# Designing a nanobody against a ChrR-like cupin

The target was a ChrR-like cupin domain-containing protein from Chromobacterium.

Target sequence: MDNTAPILTSSSDWHWSPTPYPGADFVWLRRNPDGGGSALLKLAKGAKLPLHQHPGTEQVFVTAGKLKVGEHVLNKGDHLFIDAHVPHTVEALQATVYLTLSETDGVELLEPGQTG

Starting nanobody, numbered sequentially along the chain: QVQLVESGGGVVQTGDSLMLSCTVSGHTDNIDAVGWFRQTPRKQREFVAAIKLITGTTIYGNSVKGRFTVSRDNAKNMVYLRMNSLKPEDTAVYFCAVIAFLPSGTEKPEFYIYWGQGTQVTVSS

Modelled complex:
Amino acid sequence: MDNTAPILTSSSDWHWSPTPYPGADFVWLRRNPDGGGSALLKLAKGAKLPLHQHPGTEQVFVTAGKLKVGEHVLNKGDHLFIDAHVPHTVEALQATVYLTLSETDGVELLEPGQTG
Amino acid sequence: QVQLVESGGGVVQTGDSLMLSCTVSGHTDNIDAVGWFRQTPRKQREFVAAIKLITGTTIYGNSVKGRFTVSRDNAKNMVYLRMNSLKPEDTAVYFCAVIAFLPSGTEKPEFYIYWGQGTQVTVSS
């Protein structure tokens, strides 16, 4: 198939998969051949992702709900850019869906209070 | 939902080779990587090897590096673990598992969301 053609992913075709973290599910919208891509995360109220960082950049866009990323509280329509190697946590303050755009594959989990 | 079935386990002698297979079925679109773990009684699961399905990137545990090779056949939804130069210390139940969301934590079993039933490998002296 010609890789210059657009690729449509309809929401009716999403197959949500669980993450290791309770209350957090995801679906890949695009997985880039060289790593990274775009995904949706669906977090139940109170669901958390532990302290971590990425070797590349990440963008977060909240499509529904209320999300705490590190010290930042994001409502629907808010966008957060996270540069490479910047530690952050994620917590859903309400049931939340957000888009994440990752520049590369990879995550490094950190212990609370750890500096790189 | 994803299901995994390991095969190829058995009893072999020190120095022998053995190849394990992992068949992955169900809704496989979200799978990023397949990993192999092993466990003996009274010990924590030990990371053996993993392969990222899109990129083909492989990662090995220190105790098996240079002796074991992980590979994939995406068309058949299969992942293989070739184990060379087997030692009695390699005796364990071997599990395949799939990682979902955070692929660079491939060495940690808590990131794997679906697991197979396991296949026994026994290496005699």

Every structure and outcome here was predicted by computation, and binding was never measured.

## CDR3 and the target's proline-rich loop

The first design made the changes I113R and Y114L in the binder's CDR3, and it underperformed the starting nanobody in silico. I113 had rested against the target's P18, T19 and P20, and Y114 against P18. Prolines offer a nonpolar surface that generally suits aliphatic and aromatic partners, so adding a charge and removing a ring may have spoiled the fit. The new complex could not be placed reliably, and the start remained the incumbent.

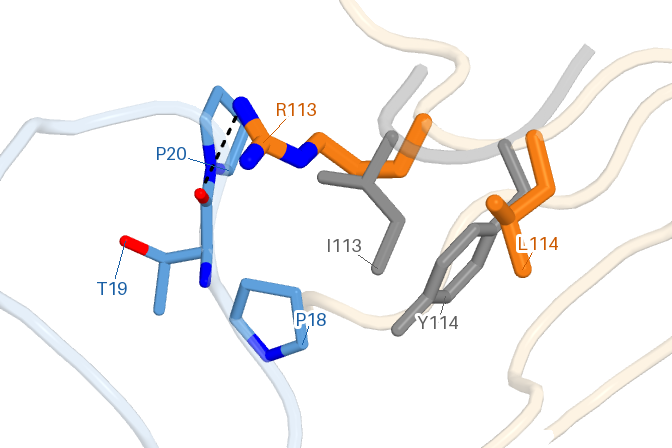
I113R and Y114L near the target's P18, T19 and P20, with old side chains in gray, new ones in orange and target residues in blue. The close-ups each come from a single predicted structure, whose polar contacts are dashed; the text follows the consensus of the predictions, so the two can differ.

N30S, S104D, F111N and Y114R together also ranked worse and were dropped. In CDR1, N30 had hydrogen-bonded to the target's S17 and to the backbone of H15 and W28. In CDR3, S104 had bonded to the target's V107 backbone, while F111 covered P20, Y21 and L109, and Y114 met P18. The modelled pose was again too uncertain to read, so no single change could be blamed.

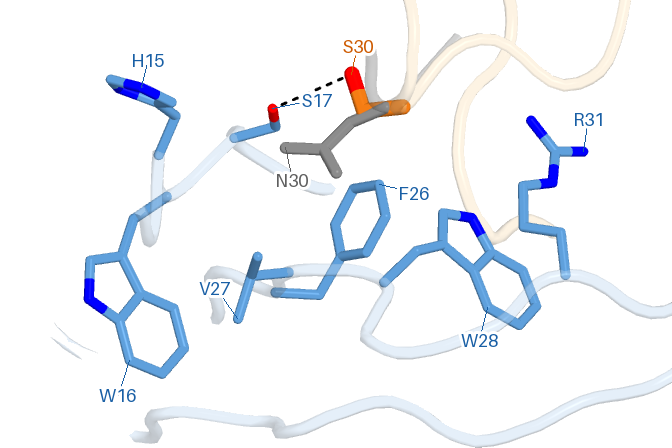
N30S beside the target's H15, S17, F26 and W28.

## CDR2 and the middle of CDR3

With I54R and F101P, predicted binding was improved. In CDR2, I54 had simply leaned on the target's R31. Arginine kept that contact despite the like charge, and added a salt bridge to the target's D105 and a hydrogen bond to its N32 backbone. F101 had touched the target's T19, F26 and L41, whereas proline lay against F26 and W28. The whole pose shifted, bringing the binder's P103 to the target's Y21 and H52, so the gain could not be assigned to either change. This design became the incumbent.

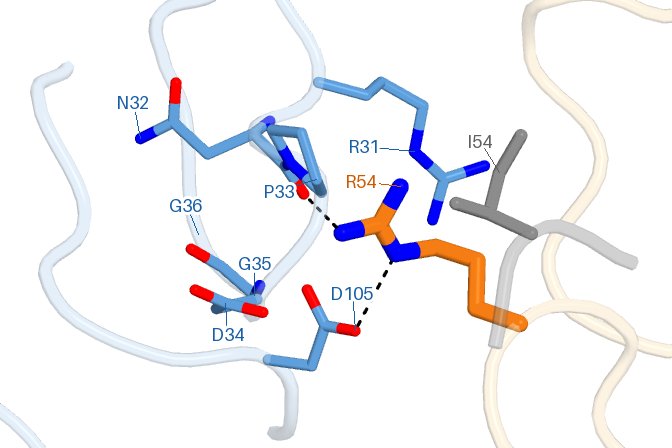
I54R with the target's R31, N32 and D105.

The next design combined I31F, P101W, L102N and G105Q, and it outperformed the incumbent in silico. W101 spread across the target's P20, Y21, F26, V107 and L109, a largely hydrophobic surface well suited to an indole ring. Position 102 left the target's T19 and F26 for W28, D105 and G106, and paired its backbone with that of V107, as did the binder's S104. Q105 hydrogen-bonded to the backbone of the target's L109, which glycine had only grazed. F31, by contrast, lost the backbone bond that I31 had made to the target's R31. All four changes were carried forward.

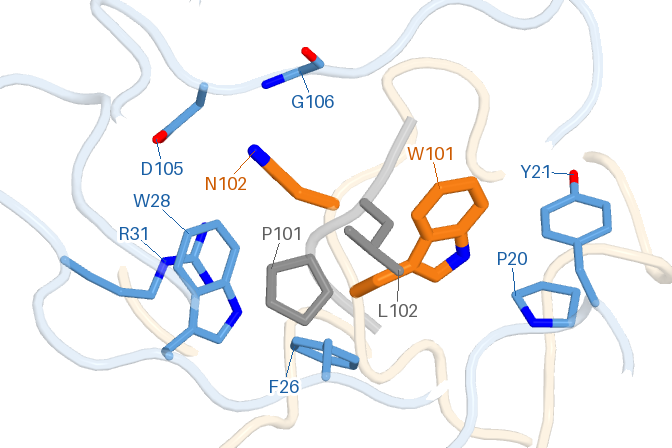
L102N and P101W, with the old binder laid onto the new pose, among the target's P20, Y21, F26, W28 and G106.

## Around the target's R31, F26 and V107

D32Y alone was predicted to be very harmful and was discarded. The binder's D32 had formed a salt bridge with the target's R31, while tyrosine merely brushed the target's D105. The binder's D29 and F31 gained backbone bonds to R31, but its Q105 lost the bond to L109. Removing the carboxylate that balanced the target's arginine was the likeliest cause, especially with the binder's own R54 close by.

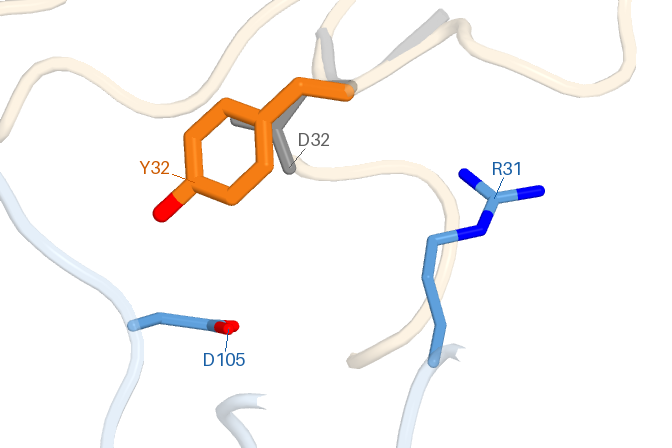
D32Y near the target's R31 and D105.

The single change A100N ranked worse than the incumbent. Alanine had sat against the target's F26, and asparagine kept this contact while adding a hydrogen bond to the backbone of P18. Partly burying an amide beside an aromatic ring may have cost more in lost hydration than the new bond repaid. A100 stayed.

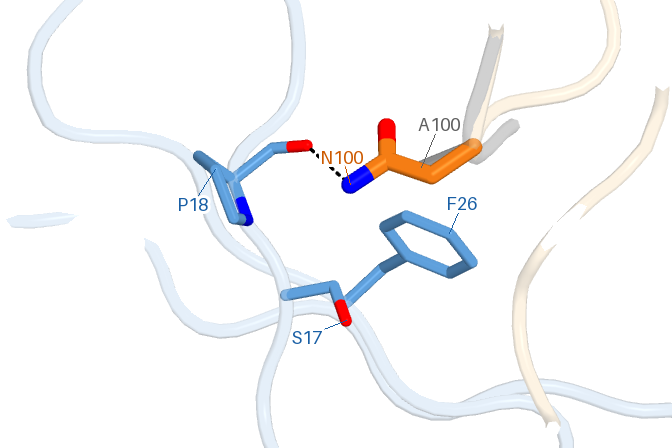
A100N beside the target's S17, P18 and F26.

Predicted binding was sharply reduced by F31Y, R54E, N102S and S104D. Y31 made a backbone bond to the target's R31, but E54 scarcely reached that arginine and lost R54's links to N32 and D105. S102 gave up the contacts with the target's W28, D105 and G106, along with the backbone pairing to V107. D104 still bonded to V107, though no longer backbone to backbone. The added acids may also have been unwelcome near the target's D105 and E108. None of these changes was kept.

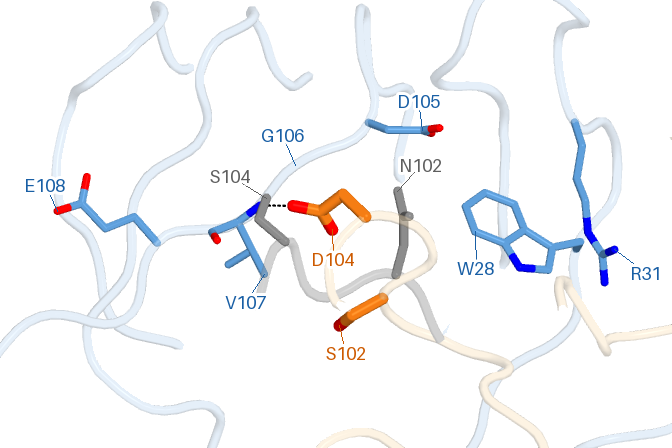
N102S and S104D with the target's W28, D105, G106, V107 and E108.

A design carrying only W101D underperformed in silico. Tryptophan's broad hydrophobic contact disappeared, and aspartate instead bonded to the backbone of the target's G106, close to the like-charged D105. The binder's N102 and S104 both lost their backbone pairing with V107. This suggested that the large ring, which was retained, both covered the target and held the neighbouring stretch of CDR3 in position.

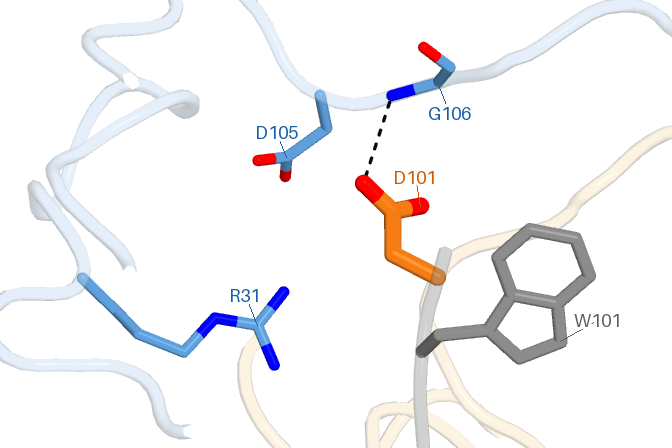
W101D, with the old binder laid onto the new pose, near the target's R31, D105 and G106.

R54A, S104Q, F111M and Y114L came next and ranked far worse. They replaced the arginine that had reached the target's R31, N32 and D105, the serine bonded to V107, and the rings lying against L109 and P18. Alanine could not have supplied arginine's polar contacts, but no trustworthy pose emerged to show which loss mattered. The incumbent stood.

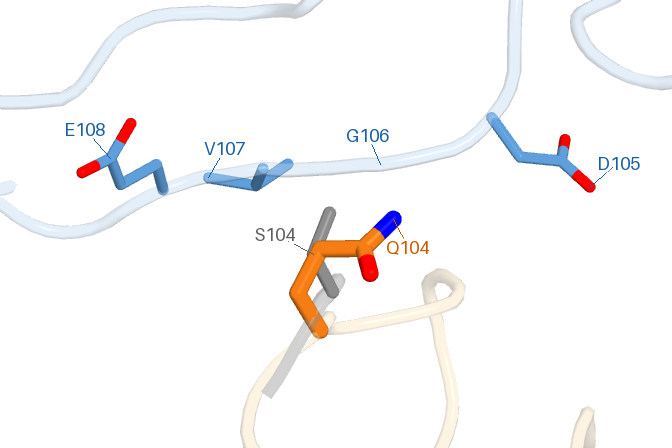
S104Q alongside the target's D105, G106, V107 and E108.

The combination of F31Y, R54L, S104L and I113H was predicted to be strongly harmful. Y31, like F31, hardly met the target, and L54 retained only faint contact with the target's R31 and N32. L104 kept the backbone pairing with V107 but had no hydroxyl for the side-chain bond. H113 gained a bond to the target's T19 backbone while leaving P20, and W101 slipped off P20 and Y21. The design was set aside. Every replacement of R54 had now fared badly, though always in company with other changes.

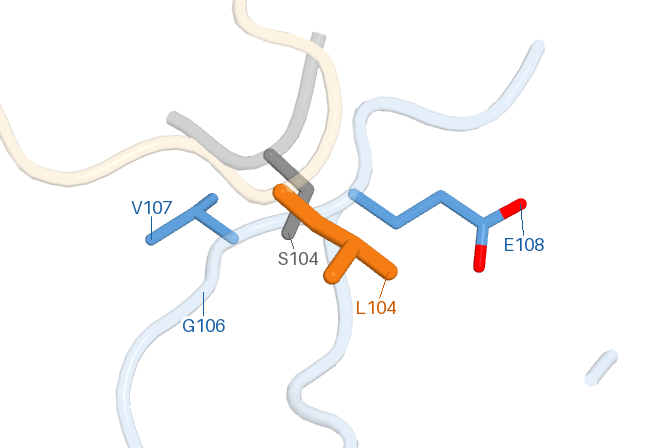
S104L next to the target's G106, V107 and E108.

A100V left predicted binding essentially unchanged. Valine touched the target's S17 where alanine had touched F26, and the binder's R54 picked up a bond to the target's P33 backbone. Taken with A100N, this suggested that a little extra bulk was tolerated more readily than a polar amide. The incumbent kept its alanine.

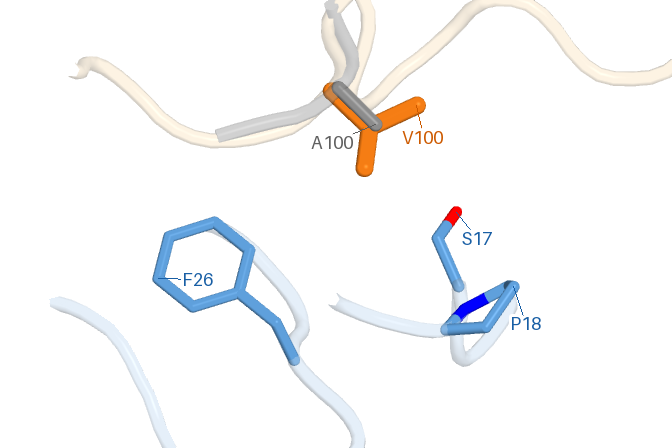
A100V near the target's S17, P18 and F26.

## CDR3 along the target's G106 to L109

F111L was predicted to be helpful and was adopted into the incumbent. Both phenylalanine and leucine lay against the target's L109, and the only new contact was between the binder's I113 and the target's T19. A smaller hydrophobic side chain may have let the loop settle more comfortably, but the contacts did little to explain the gain.

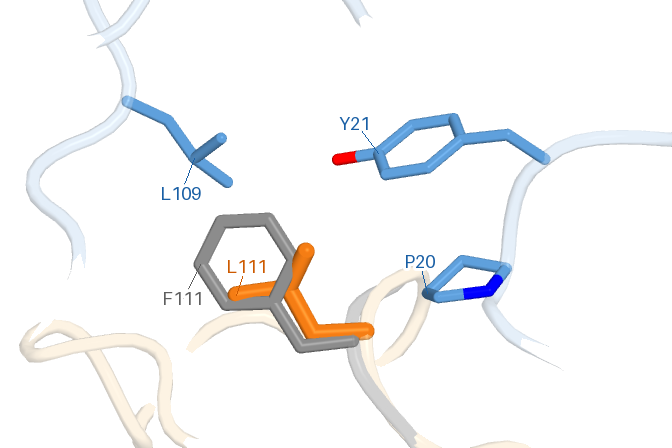
F111L with the target's P20, Y21 and L109.

Pairing N102I with L111G greatly reduced predicted binding. N102 had touched the target's W28 and G106 and paired with the V107 backbone, whereas isoleucine found no lasting partner. G111 lost the target's L109 and only skimmed P20. The binder's S104 and Q105 also lost their hydrogen bonds, and its P103 turned toward the target's Y21 and H52. Either a branched side chain at 102 or a flexible glycine at 111 could have disturbed the loop, and both were rejected.

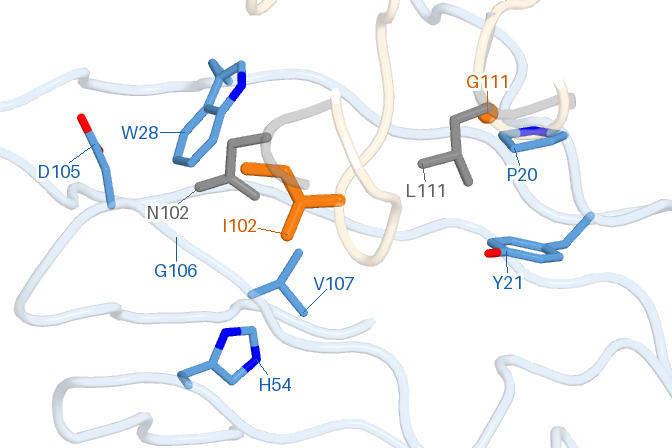
N102I and L111G among the target's P20, Y21, W28, G106 and V107.

The change S104T was predicted to be harmless, ranking about level with the incumbent. Threonine preserved both the backbone pairing and the side-chain hydrogen bond to the target's V107, as might be expected from another small hydroxyl residue. With no clear gain, serine remained.

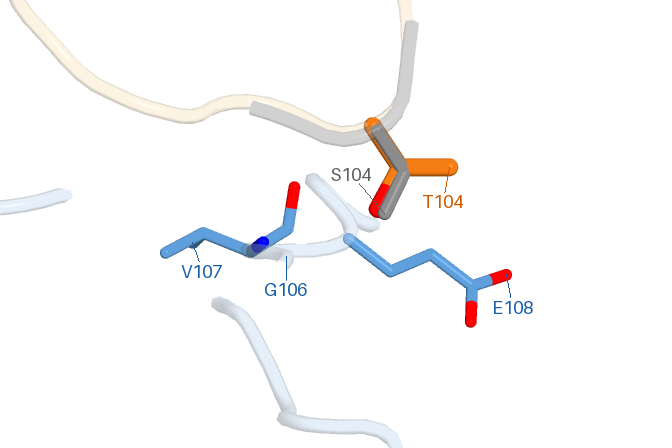
S104T beside the target's G106, V107 and E108.

## Contacts from CDR1 and CDR3

F31A, A100I, E110K and Y114Q together underperformed in silico and were not retained. Binder positions 31 and 110 stayed marginal, near the target's R31 and P20 respectively. I100 traded the target's F26 for S17, as valine had, and the binder's N30 also lost F26. Q114 no longer held contact with the target's P18. Losing the tyrosine ring was a plausible cause, although that change was never tested alone.

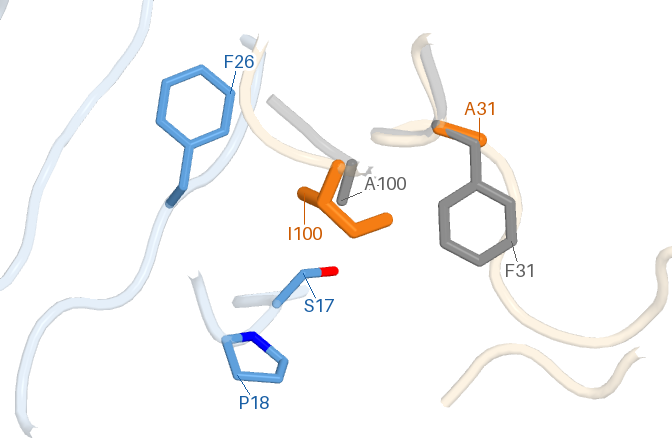
A100I and F31A, with the target's S17, P18 and F26.

On its own, N30I ranked far worse. The asparagine had nestled among the target's S17, F26, V27 and W28, hydrogen-bonding to S17 and to the backbone of H15 and W28. Isoleucine kept only a nonpolar contact with W28. The two side chains are similar in size, so the missing amide, which can both donate and accept hydrogen bonds, probably explained the drop. N30 was kept.

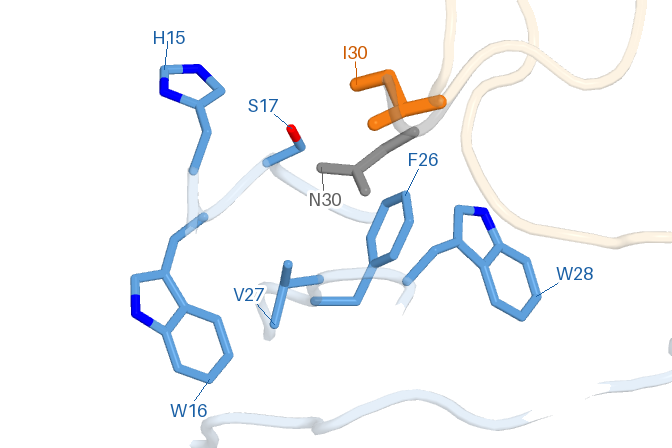
N30I among the target's H15, S17, F26, V27 and W28.

With P103L, S104T and I113V, the design outperformed the incumbent in silico. Proline had made only glancing contact with the target's V107, while L103 fitted against P20, V107 and L109. T104 kept its bonds to V107 and also touched G106 and E108. V113 held the target's P18 and P20 but released T19. W101 gave up P20 and gained T19 and L49, and R54 lost its salt bridge to the target's D105. Since S104T alone had been neutral, the added hydrophobic contact of L103 was an attractive but unproven explanation. All three changes were kept.

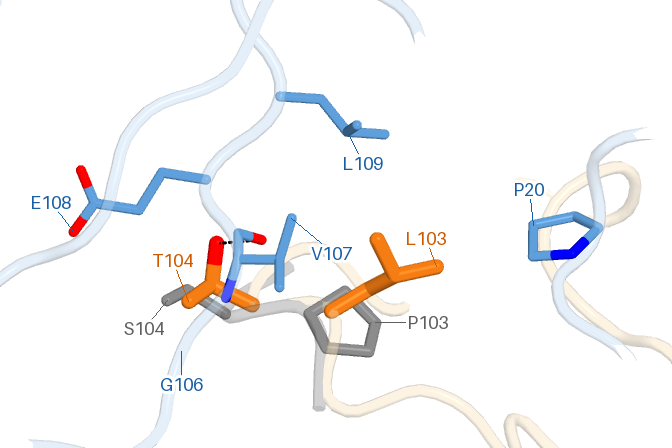
S104T and P103L with the target's P20, G106, V107, E108 and L109.

## What the target wants from a binder

That design was the best overall, ranking far better than the start, with a confidently predicted interface. It carried I31F, I54R, F101W, L102N, P103L, S104T, G105Q, F111L and I113V.

Final sequence: QVQLVESGGGVVQTGDSLMLSCTVSGHTDNFDAVGWFRQTPRKQREFVAAIKLRTGTTIYGNSVKGRFTVSRDNAKNMVYLRMNSLKPEDTAVYFCAVIAWNLTQTEKPELYVYWGQGTQVTVSS

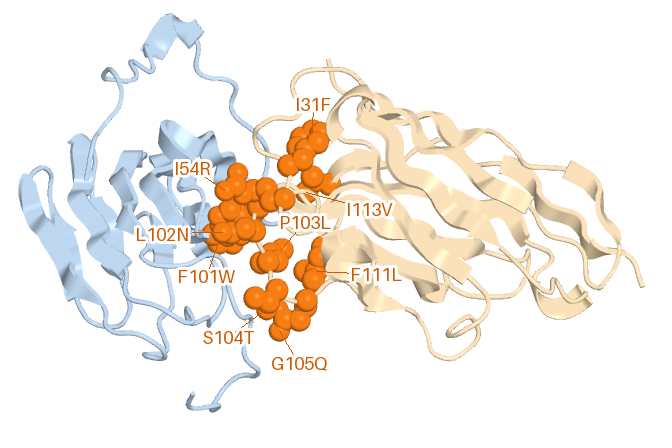
The final complex, with the target in pale blue, the binder in pale orange and side chains that differ from the start as orange spheres.

The predictions favored polar anchors in CDR1: asparagine at binder position 30 to bond with the target's H15, S17 and W28, and aspartate at 32 opposite the target's R31. Arginine at 54 was also favored, though it was never isolated and its salt bridge proved dispensable.

In CDR3, they favored a large aromatic at 101 over the target's Y21, F26 and V107, and leucines at 103 and 111 against L109. Asparagine at 102, serine or threonine at 104 and glutamine at 105 accompanied a run of hydrogen bonds to the target's V107 and L109 backbone. Alanine or valine suited position 100, while an aliphatic residue at 113 and tyrosine at 114 covered the target's prolines.

The predictions argued against replacing the amide at 30 or the acid at 32 with hydrophobic or aromatic groups, against an amide at 100 or an acid at 101, and against combinations that pulled CDR3 away from the target's V107 backbone.